Computed changes at a nanobody's interface with an ANTAR domain-containing protein

The target is an ANTAR domain-containing protein from Actinomycetes.

Target sequence: MADTATIGILQERAVRHGETLSEQLQTALNSRVTIEQAKGVLAVTGGLSMNDAFTALRAYARSHNLMLGNVARALAERKLDPALLLPRRDHTS

Starting binder, a nanobody numbered sequentially along its chain: QVQLVESGGGLVQAGGSLRLSCAASGITDSIDATGWYRQAPGKERELVAGIHISTGTTYYADSVKGRFTISRDNAKNTVYLQMNSLKPEDTAVYYCAAIDKDDPYYAYWGQGTQVTVSS

Structure prediction before any mutation:
């Protein structure tokens, strides 16, 4: 409940119809630093490589129908427990 | 997963041209759009140009309109940035990024290629 409500407050429409190419590309850029910070949090917390940290971040965002940037911001701002995104054990591809 | 490799950077005189390549490998049918960005020393990374894969729609920043042309070769999963009439202020590391179809703000980033324009 509380974690879901917190993510729900941060949730925005997963995809907005009518966004221009430049808006899409600028949003990806604006999210880059925050996404790198979130990957760092997951990598340190879970002992993950940066690639595995990104996979975990993406999997959580997709499974909860959230924008990747919003999940990353919540991690970077310590509003989301990184343990919720980490595998219970060694994550192998 | 998608991997991006930029190439084509180098040293060029002002007024010259370079062509950058962004080669994609992996699950490349997941790519919705590709953008070129640049980061000059001491500055923030900025969007330079972009292309939507499905429609061919393009975008250019005002600072490069008329001088840069983005294009793609679907057979090679490669996006190009033709840079003409280069200026010293175009000096930067150039990055490409590919946007995922399933999460439109989900991007794969390359490691970058240096472009240096001497006056």
């Amino acid at each position: 409940m509380a974690d879901t409500a917190t993510i729900g407050i941060l949730q925005e429409r997963a995809v907005r119809h009518g966004e221009t190419l430049s808006e899409q590309l600028q949003t990806a850029l604006n999210s880059r630093v925050t996404i790198e910070q979130a990957k760092g949090v997951l990598a340190v917390t879970g002992g993950l490589s940066m690639n595995d940290a990104f996979t975990a971040l993406r999997a959580y965002a997709r499974s909860h129908n959230l924008m990747l940037g919003n999940v990353a911001r919540a991690l970077a701002e310590r509003k989301l427990d990184p343990a919720l995104l980490l595998p219970r054990r060694d994550h192998t591809s | 997963q998608v991997q991006l490799v930029e190439s084509g950077g180098g040293l060029v005189q002002a007024g010259g041209s370079l062509r950058l390549s962004c080669a994609a490998s992996g699950i490349t049918d997941s790519i919705d759009a590709t953008g070129w960005y640049r980061q000059a020393p001491g500055k923030e990374r900025e969007l330079v140009a972009g292309i939507h894969i499905s429609t061919g729609t393009t975008y250019y920043a005002d600072s490069v309109k008329g001088r840069f042309t983005i294009s793609r070769d679907n057979a090679k999963n490669t996006v190009y940035l033709q840079m003409n009439s280069l200026k010293p202020e175009d000096t930067a590391v150039y990055y490409c990024a590919a946007i995922d179809k399933d999460d439109p703000y989900y991007a794969y980033w390359g490691q970058g290629t240096q472009v240096t324009v001497s006056s």

Every structure and every verdict on binding below comes from computation; none has been measured in an experiment.

Q: Is the P104K + Y106N candidate, with both mutations in CDR3, worth pursuing for binding?

A: Not for binding; it is predicted to be about unchanged, so the starting design remains the best design so far. P104 has no lasting contact with the target, while K104 forms a salt bridge with the target's E19 and touches T27. Y106 sits against the target's F54 and L68, and N106 keeps only L68. The new charge pair may offset the lost aromatic contact.

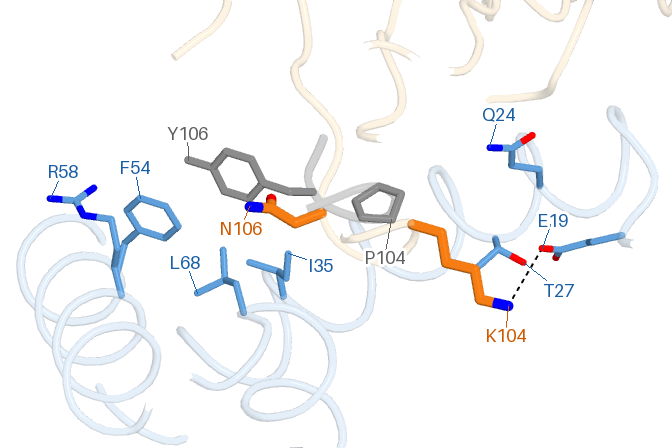
Close-up of P104K and Y106N near target residues E19, T27, F54 and L68, with the old side chains gray, the new ones orange and the target's residues blue. The close-ups each come from a single predicted structure, whose polar contacts are dashed; some don't hold up in repeat predictions, and the text doesn't count them.

Q: Is G35P + G50Y harmful or helpful to the complex with the target? G35 is in CDR1 and G50 in CDR2.

A: Harmful, and by a large margin in the prediction; neither mutation is kept. In the best design so far, G35 grazes the target's L25, and G50 grazes L21 and L25. The variant's placement is too uncertain for new contacts to be read. Both mutations add bulk where glycine has no side chain, which may be the trouble, but the pair can't be separated.

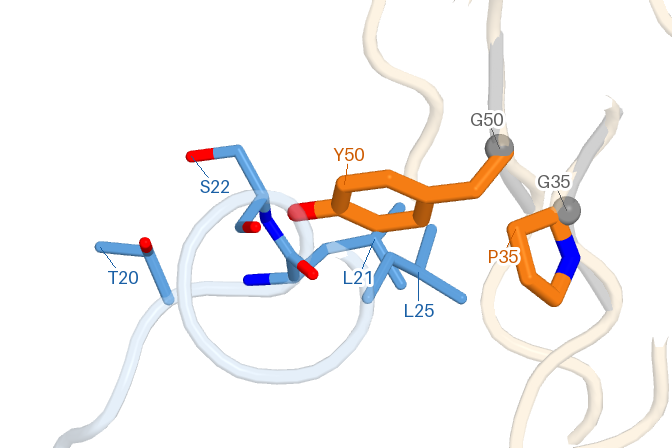
Close-up of G35P and G50Y, laid onto the earlier design's pose, with target residues T20, L21, S22 and L25.

Q: Sort Y105F + Y108T, both in CDR3, into one of three bins: stronger binder, weaker binder, or no change.

A: No change, as predicted, and the best design so far stands. F105 keeps Y105's contacts with the target's T27 and M67, as expected when only a hydroxyl is removed and the ring stays. Y108 hydrogen-bonds to the target's R58, and T108 makes no lasting contact. That bond therefore seems to add little to the predicted binding.

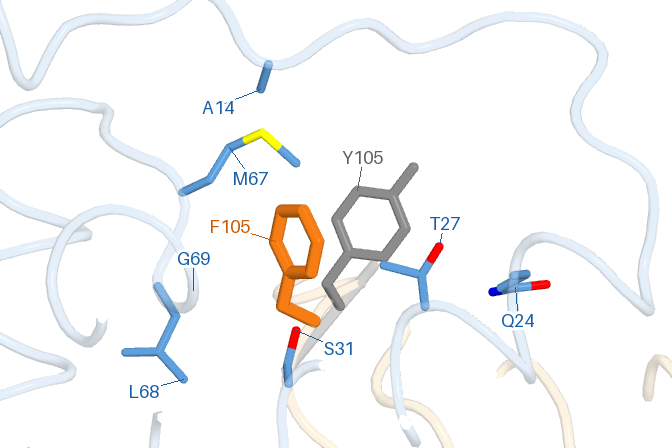
Close-up of Y105F with target residues T27, M67, L68 and G69 among those drawn.

Q: In what direction, if any, would T57A (CDR2) + P104Q (CDR3) move binding to the target?

A: No direction; predicted binding stays about where it is, and neither mutation is carried forward. Position 57 only brushes the target's L21, with threonine or with alanine. Q104 reaches out to graze the target's R16, E19, M67 and L68, where P104 has no lasting contact. Such light touches probably count for little.

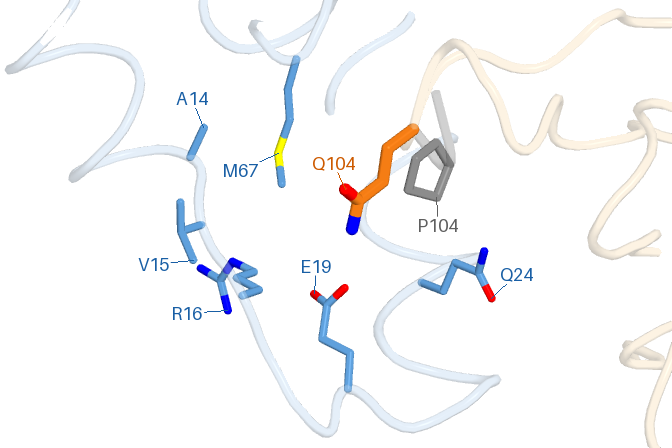
Close-up of P104Q with target residues R16, E19, Q24 and M67 among those drawn.

Q: Is the T34Y (CDR1) + I51Y (CDR2) candidate worth pursuing for binding?

A: Not for binding; the prediction is roughly unchanged, and the best design so far keeps T34 and I51. Position 34 grazes the target's L25 and position 51 grazes L21, both before and after. Two large aromatic side chains thus bring no firmer contact, which fits the flat result.

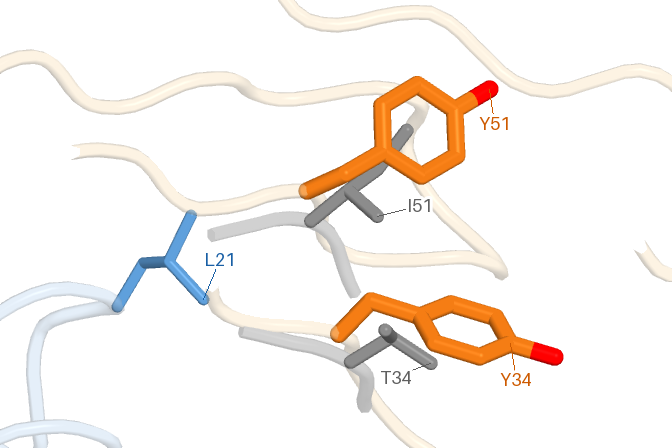
Close-up of T34Y and I51Y with target residue L21.

Q: Is H52L (CDR2) + Y108P (CDR3) harmful or helpful to the complex with the target?

A: Harmful: predicted binding is plainly worse, and both mutations are dropped. H52 rests against the target's L21, and Y108 hydrogen-bonds to R58. No reliable placement is available for the variant, so its contacts can't explain the drop. Losing the R58 bond is an unlikely cause by itself, since Y108T loses it without a predicted penalty. Leucine at 52 and proline at 108 both remain suspects.

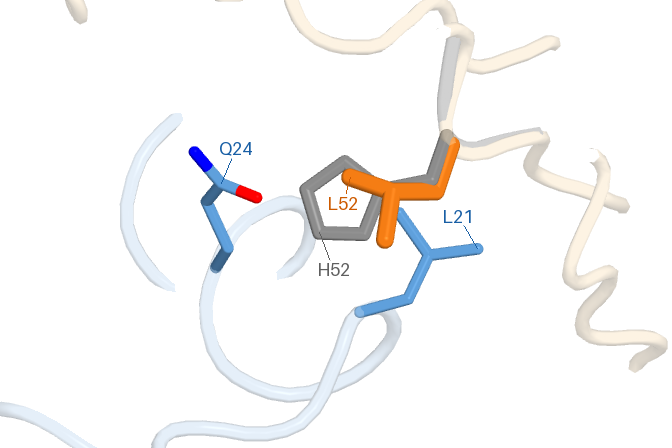
Close-up of H52L, laid onto the earlier design's pose, with target residues L21 and Q24.

Q: Sort T34V (CDR1) + I51M (CDR2) into one of three bins: stronger binder, weaker binder, or no change.

A: No change is predicted, and the best design so far is kept. V34 still only grazes the target's L25, and M51 still only grazes L21. As with tyrosine at both positions, a different side chain leaves the contacts slight, so these places look tolerant rather than decisive.

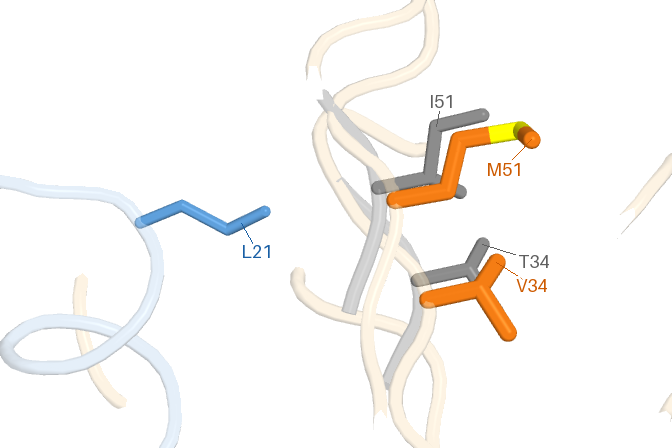
Close-up of T34V and I51M with target residue L21.

Q: In what direction, if any, would Y59F (CDR2) + P104S (CDR3) move binding to the target?

A: No direction; it is predicted to stay about level, and neither mutation is adopted. F59 lies against the target's L21 and S22 just as Y59 does, so the aromatic ring appears to matter more than its hydroxyl. Position 104 has no lasting contact as proline or as serine.

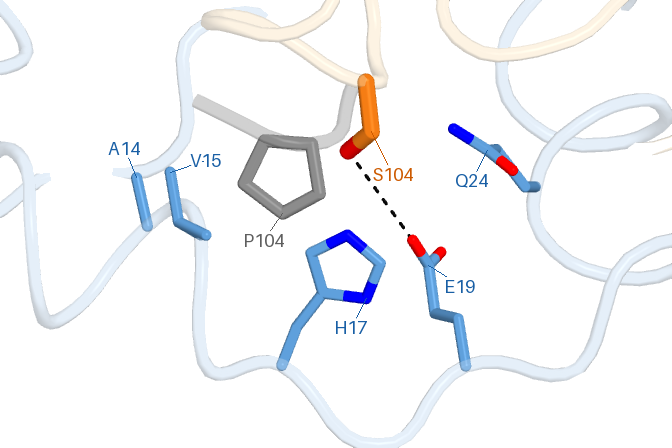
Close-up of P104S with target residues E19 and Q24 among those drawn.

Q: Is the P104A + Y105W candidate, with both mutations in CDR3, worth pursuing for binding?

A: Not for binding; despite many new contacts, the prediction is about the same, and the best design so far stays. A104 touches the target's R16. W105 keeps T27, gives up M67, and adds G69, N70 and R73, while its backbone hydrogen-bonds to S31. The contacts don't explain why this larger surface brings no predicted gain.

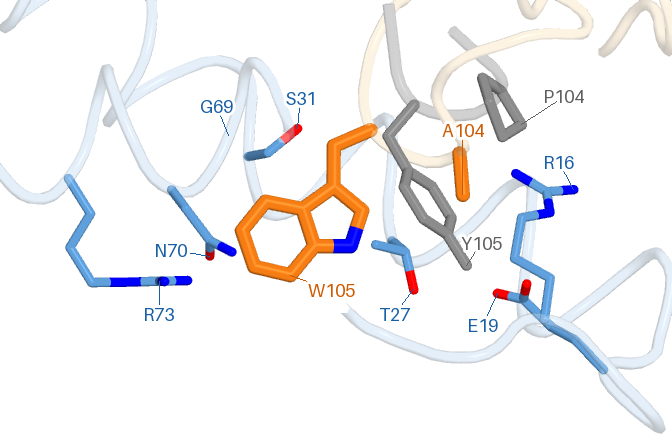
Close-up of P104A and Y105W with target residues R16, T27, S31, G69, N70 and R73 among those drawn.

Q: Is H52F (CDR2) + D100S (CDR3) harmful or helpful to the complex with the target?

A: Harmful, with a large predicted loss; H52 and D100 stay. H52 rests against the target's L21, while D100 has no lasting contact. The variant's pose is too doubtful to show what replaces them. A bulky, nonpolar side chain at 52 may fit poorly, as leucine there also appears in a losing pair, but D100S is not ruled out.

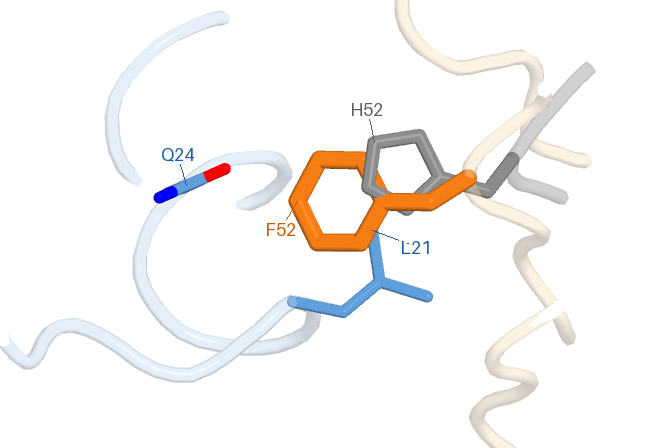
Close-up of H52F with target residues L21 and Q24.

Q: Sort D102T + Y106F, both in CDR3, into one of three bins: stronger binder, weaker binder, or no change.

A: No change in predicted binding, so the best design so far keeps D102 and Y106. F106 holds the target's F54 and L68 and adds I35, which suits a nonpolar ring. D102 grazes the target's R62, and T102 grazes R58 instead. The binder's unmutated D100 also gains a salt bridge with R58, yet none of this shifts the prediction.

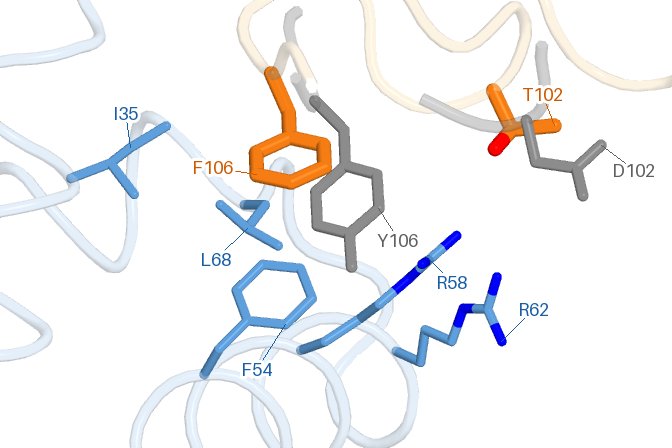
Close-up of D102T and Y106F with target residues I35, F54, R58, R62 and L68.

Q: In what direction, if any, would G50Y (CDR2) + Y106R (CDR3) move binding to the target?

A: Downward, and far, in the prediction; neither mutation is retained. G50 grazes the target's L21 and L25, and Y106 lies against F54 and L68. The variant gives no trustworthy pose to compare. G50Y now appears in two heavily losing pairs, which makes its added bulk a suspect, though a positive charge at 106 near the target's R58 could also hurt.

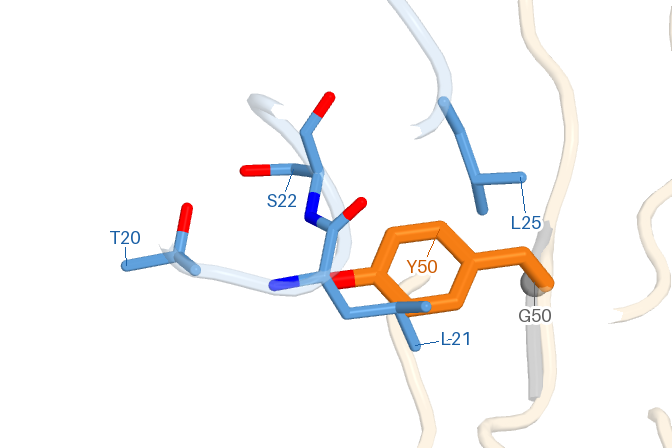
Close-up of G50Y, laid onto the earlier design's pose, with target residues T20, L21, S22 and L25.

Q: Is the G35L (CDR1) + I99L (CDR3) candidate worth pursuing for binding?

A: No, it is predicted to bind far worse, and the best design so far is unchanged. G35 grazes the target's L25, and I99 sits against Q24 and L25. The variant's contacts can't be read with confidence. Since G35P also falls in a heavily losing pair, added bulk at 35 is a likely culprit, but I99L shares the blame until tested alone.

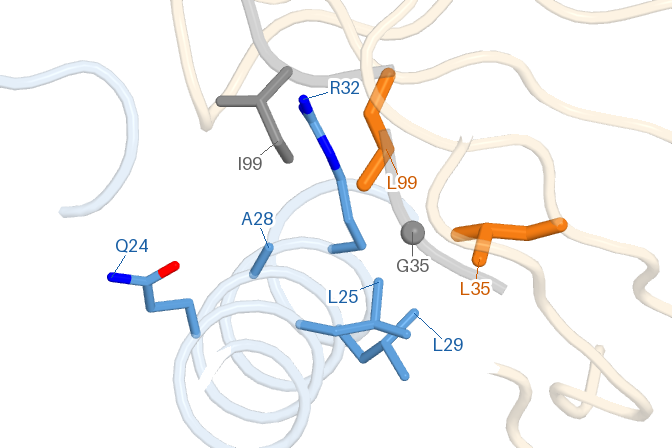
Close-up of G35L and I99L with target residues Q24, L25, A28, L29 and R32.

Q: Is H52N (CDR2) + D100E (CDR3) harmful or helpful to the complex with the target?

A: Neither; the prediction is roughly neutral, and H52 and D100 remain. N52 only brushes the target's L21 and Q24, a weaker hold than H52 has on L21. E100 forms salt bridges with the target's R58 and R62, where D100 has no lasting contact. The opposite charges may make up for the looser contact at 52.

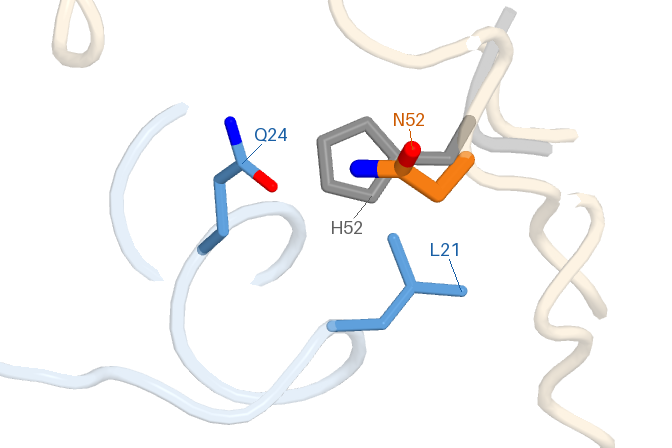
Close-up of H52N with target residues L21 and Q24.

Q: Sort Y106T + Y108I, both in CDR3, into one of three bins: stronger binder, weaker binder, or no change.

A: No change is predicted, and the best design so far stands. T106 keeps the target's L68 and trades F54 for I35. I108 loses the hydrogen bond to R58, and the binder's D32 loses its own to Q24. The level result again suggests that the R58 bond is not essential to the prediction.

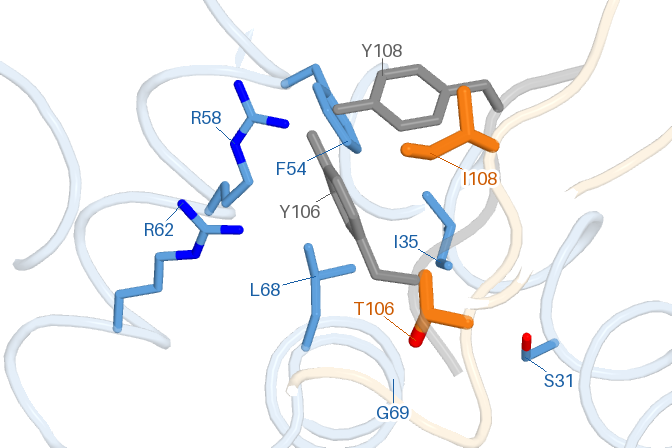
Close-up of Y106T and Y108I with target residues I35, F54, R58 and L68 among those drawn.

Q: In what direction, if any, would Y105H + Y106N, both in CDR3, move binding to the target?

A: Upward, in the prediction; both mutations are carried forward in a new best design so far. Y105 touches the target's T27 and M67, whereas H105 touches T27, S31, L68 and G69. N106 keeps L68 and exchanges F54 for R58. Nearby, D103 now meets M67, and P104 meets Q24 and T27, although D32 loses its bond to Q24. Smaller, polar side chains may let the loop settle closer, but the pair's shares are unknown.

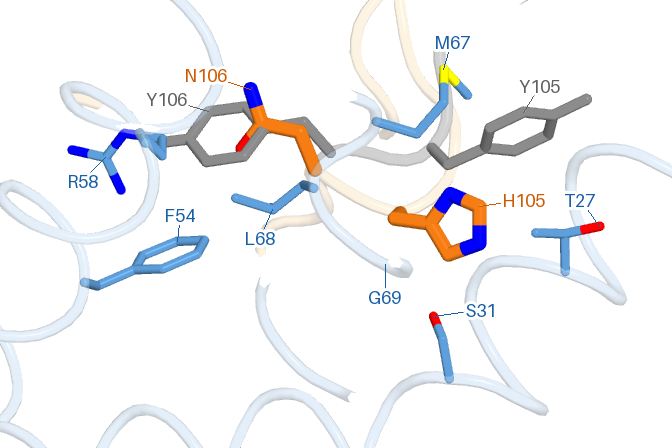
Close-up of Y105H and Y106N with target residues T27, S31, F54, R58, M67, L68 and G69.

Q: Is the A33I (CDR1) + D102S (CDR3) candidate worth pursuing for binding?

A: Yes, it is predicted to bind better, and both mutations join the best design so far. A33 only grazes the target's L21 and L25, while I33 rests firmly against L21, Q24 and L25. A larger nonpolar side chain suits those leucines. Position 102 has no lasting contact before or after, so the contacts point to I33, though no variant isolates it. Also, the backbone of K101 gains a hydrogen bond to Q24.

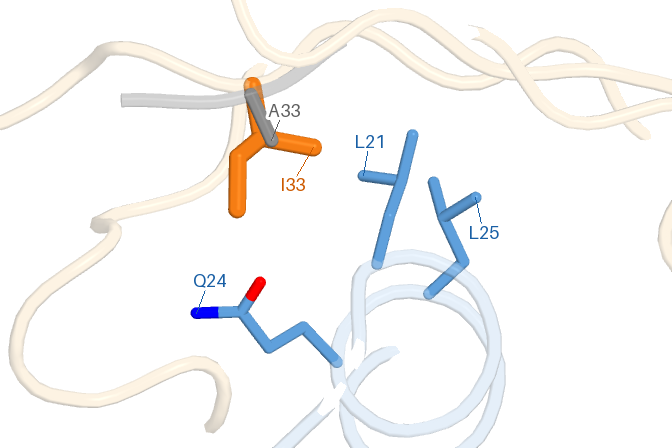
Close-up of A33I with target residues L21, Q24 and L25.

Q: Is T57S (CDR2) + I99V (CDR3) harmful or helpful to the complex with the target?

A: Neither; predicted binding is about the same, so T57 and I99 stay. S57 only grazes the target's L21, which T57 holds more firmly. V99 keeps A28 but loses L25, as expected of a shorter side chain. Elsewhere L47 gains S22 and Y59 loses L25, leaving small gains and losses that may cancel.

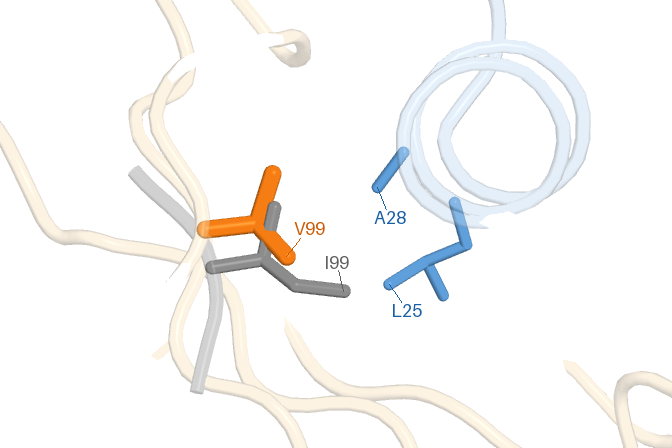
Close-up of I99V with target residues L25 and A28.

The best design overall carries Y105H, Y106N, A33I and D102S. It is predicted to bind far better than the starting design, with moderate confidence in its modelled interface.

Final binder sequence: QVQLVESGGGLVQAGGSLRLSCAASGITDSIDITGWYRQAPGKERELVAGIHISTGTTYYADSVKGRFTISRDNAKNTVYLQMNSLKPEDTAVYYCAAIDKSDPHNAYWGQGTQVTVSS

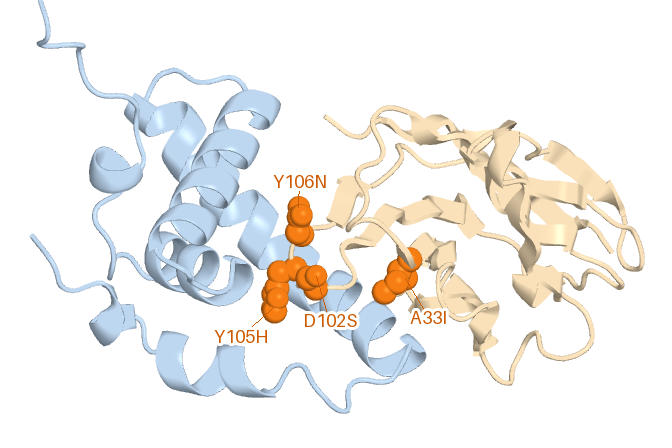
The whole final complex, with the target pale blue, the binder pale orange and the side chains that differ from the start shown as orange spheres.

What does this target want from a binder? The predictions favor a nonpolar patch facing the target's L21, L25, A28 and L29. I33, Y59 and I99 serve it from the CDRs, with Y37, L47 and W109 from the framework. Position 33 favors a larger nonpolar side chain, position 59 an aromatic ring, and position 99 isoleucine or valine. The framework three were never varied, so their need is inferred from contacts alone.

Around the target's T27, S31, L68 and G69, histidine at 105 with asparagine at 106 is the favored pair; neither is proven alone, and asparagine at 106 with lysine at 104 brings no predicted gain. Position 108 can lose its bond to R58 without a clear predicted cost, but proline there is doubtful. Acidic side chains near R58 and R62 can form salt bridges, without a predicted gain so far.

The predictions advise against filling G35 or G50, and urge caution with leucine or phenylalanine at 52, leucine at 99 and arginine at 106. Each of these was tried only alongside another mutation, so they are warnings, not settled rules.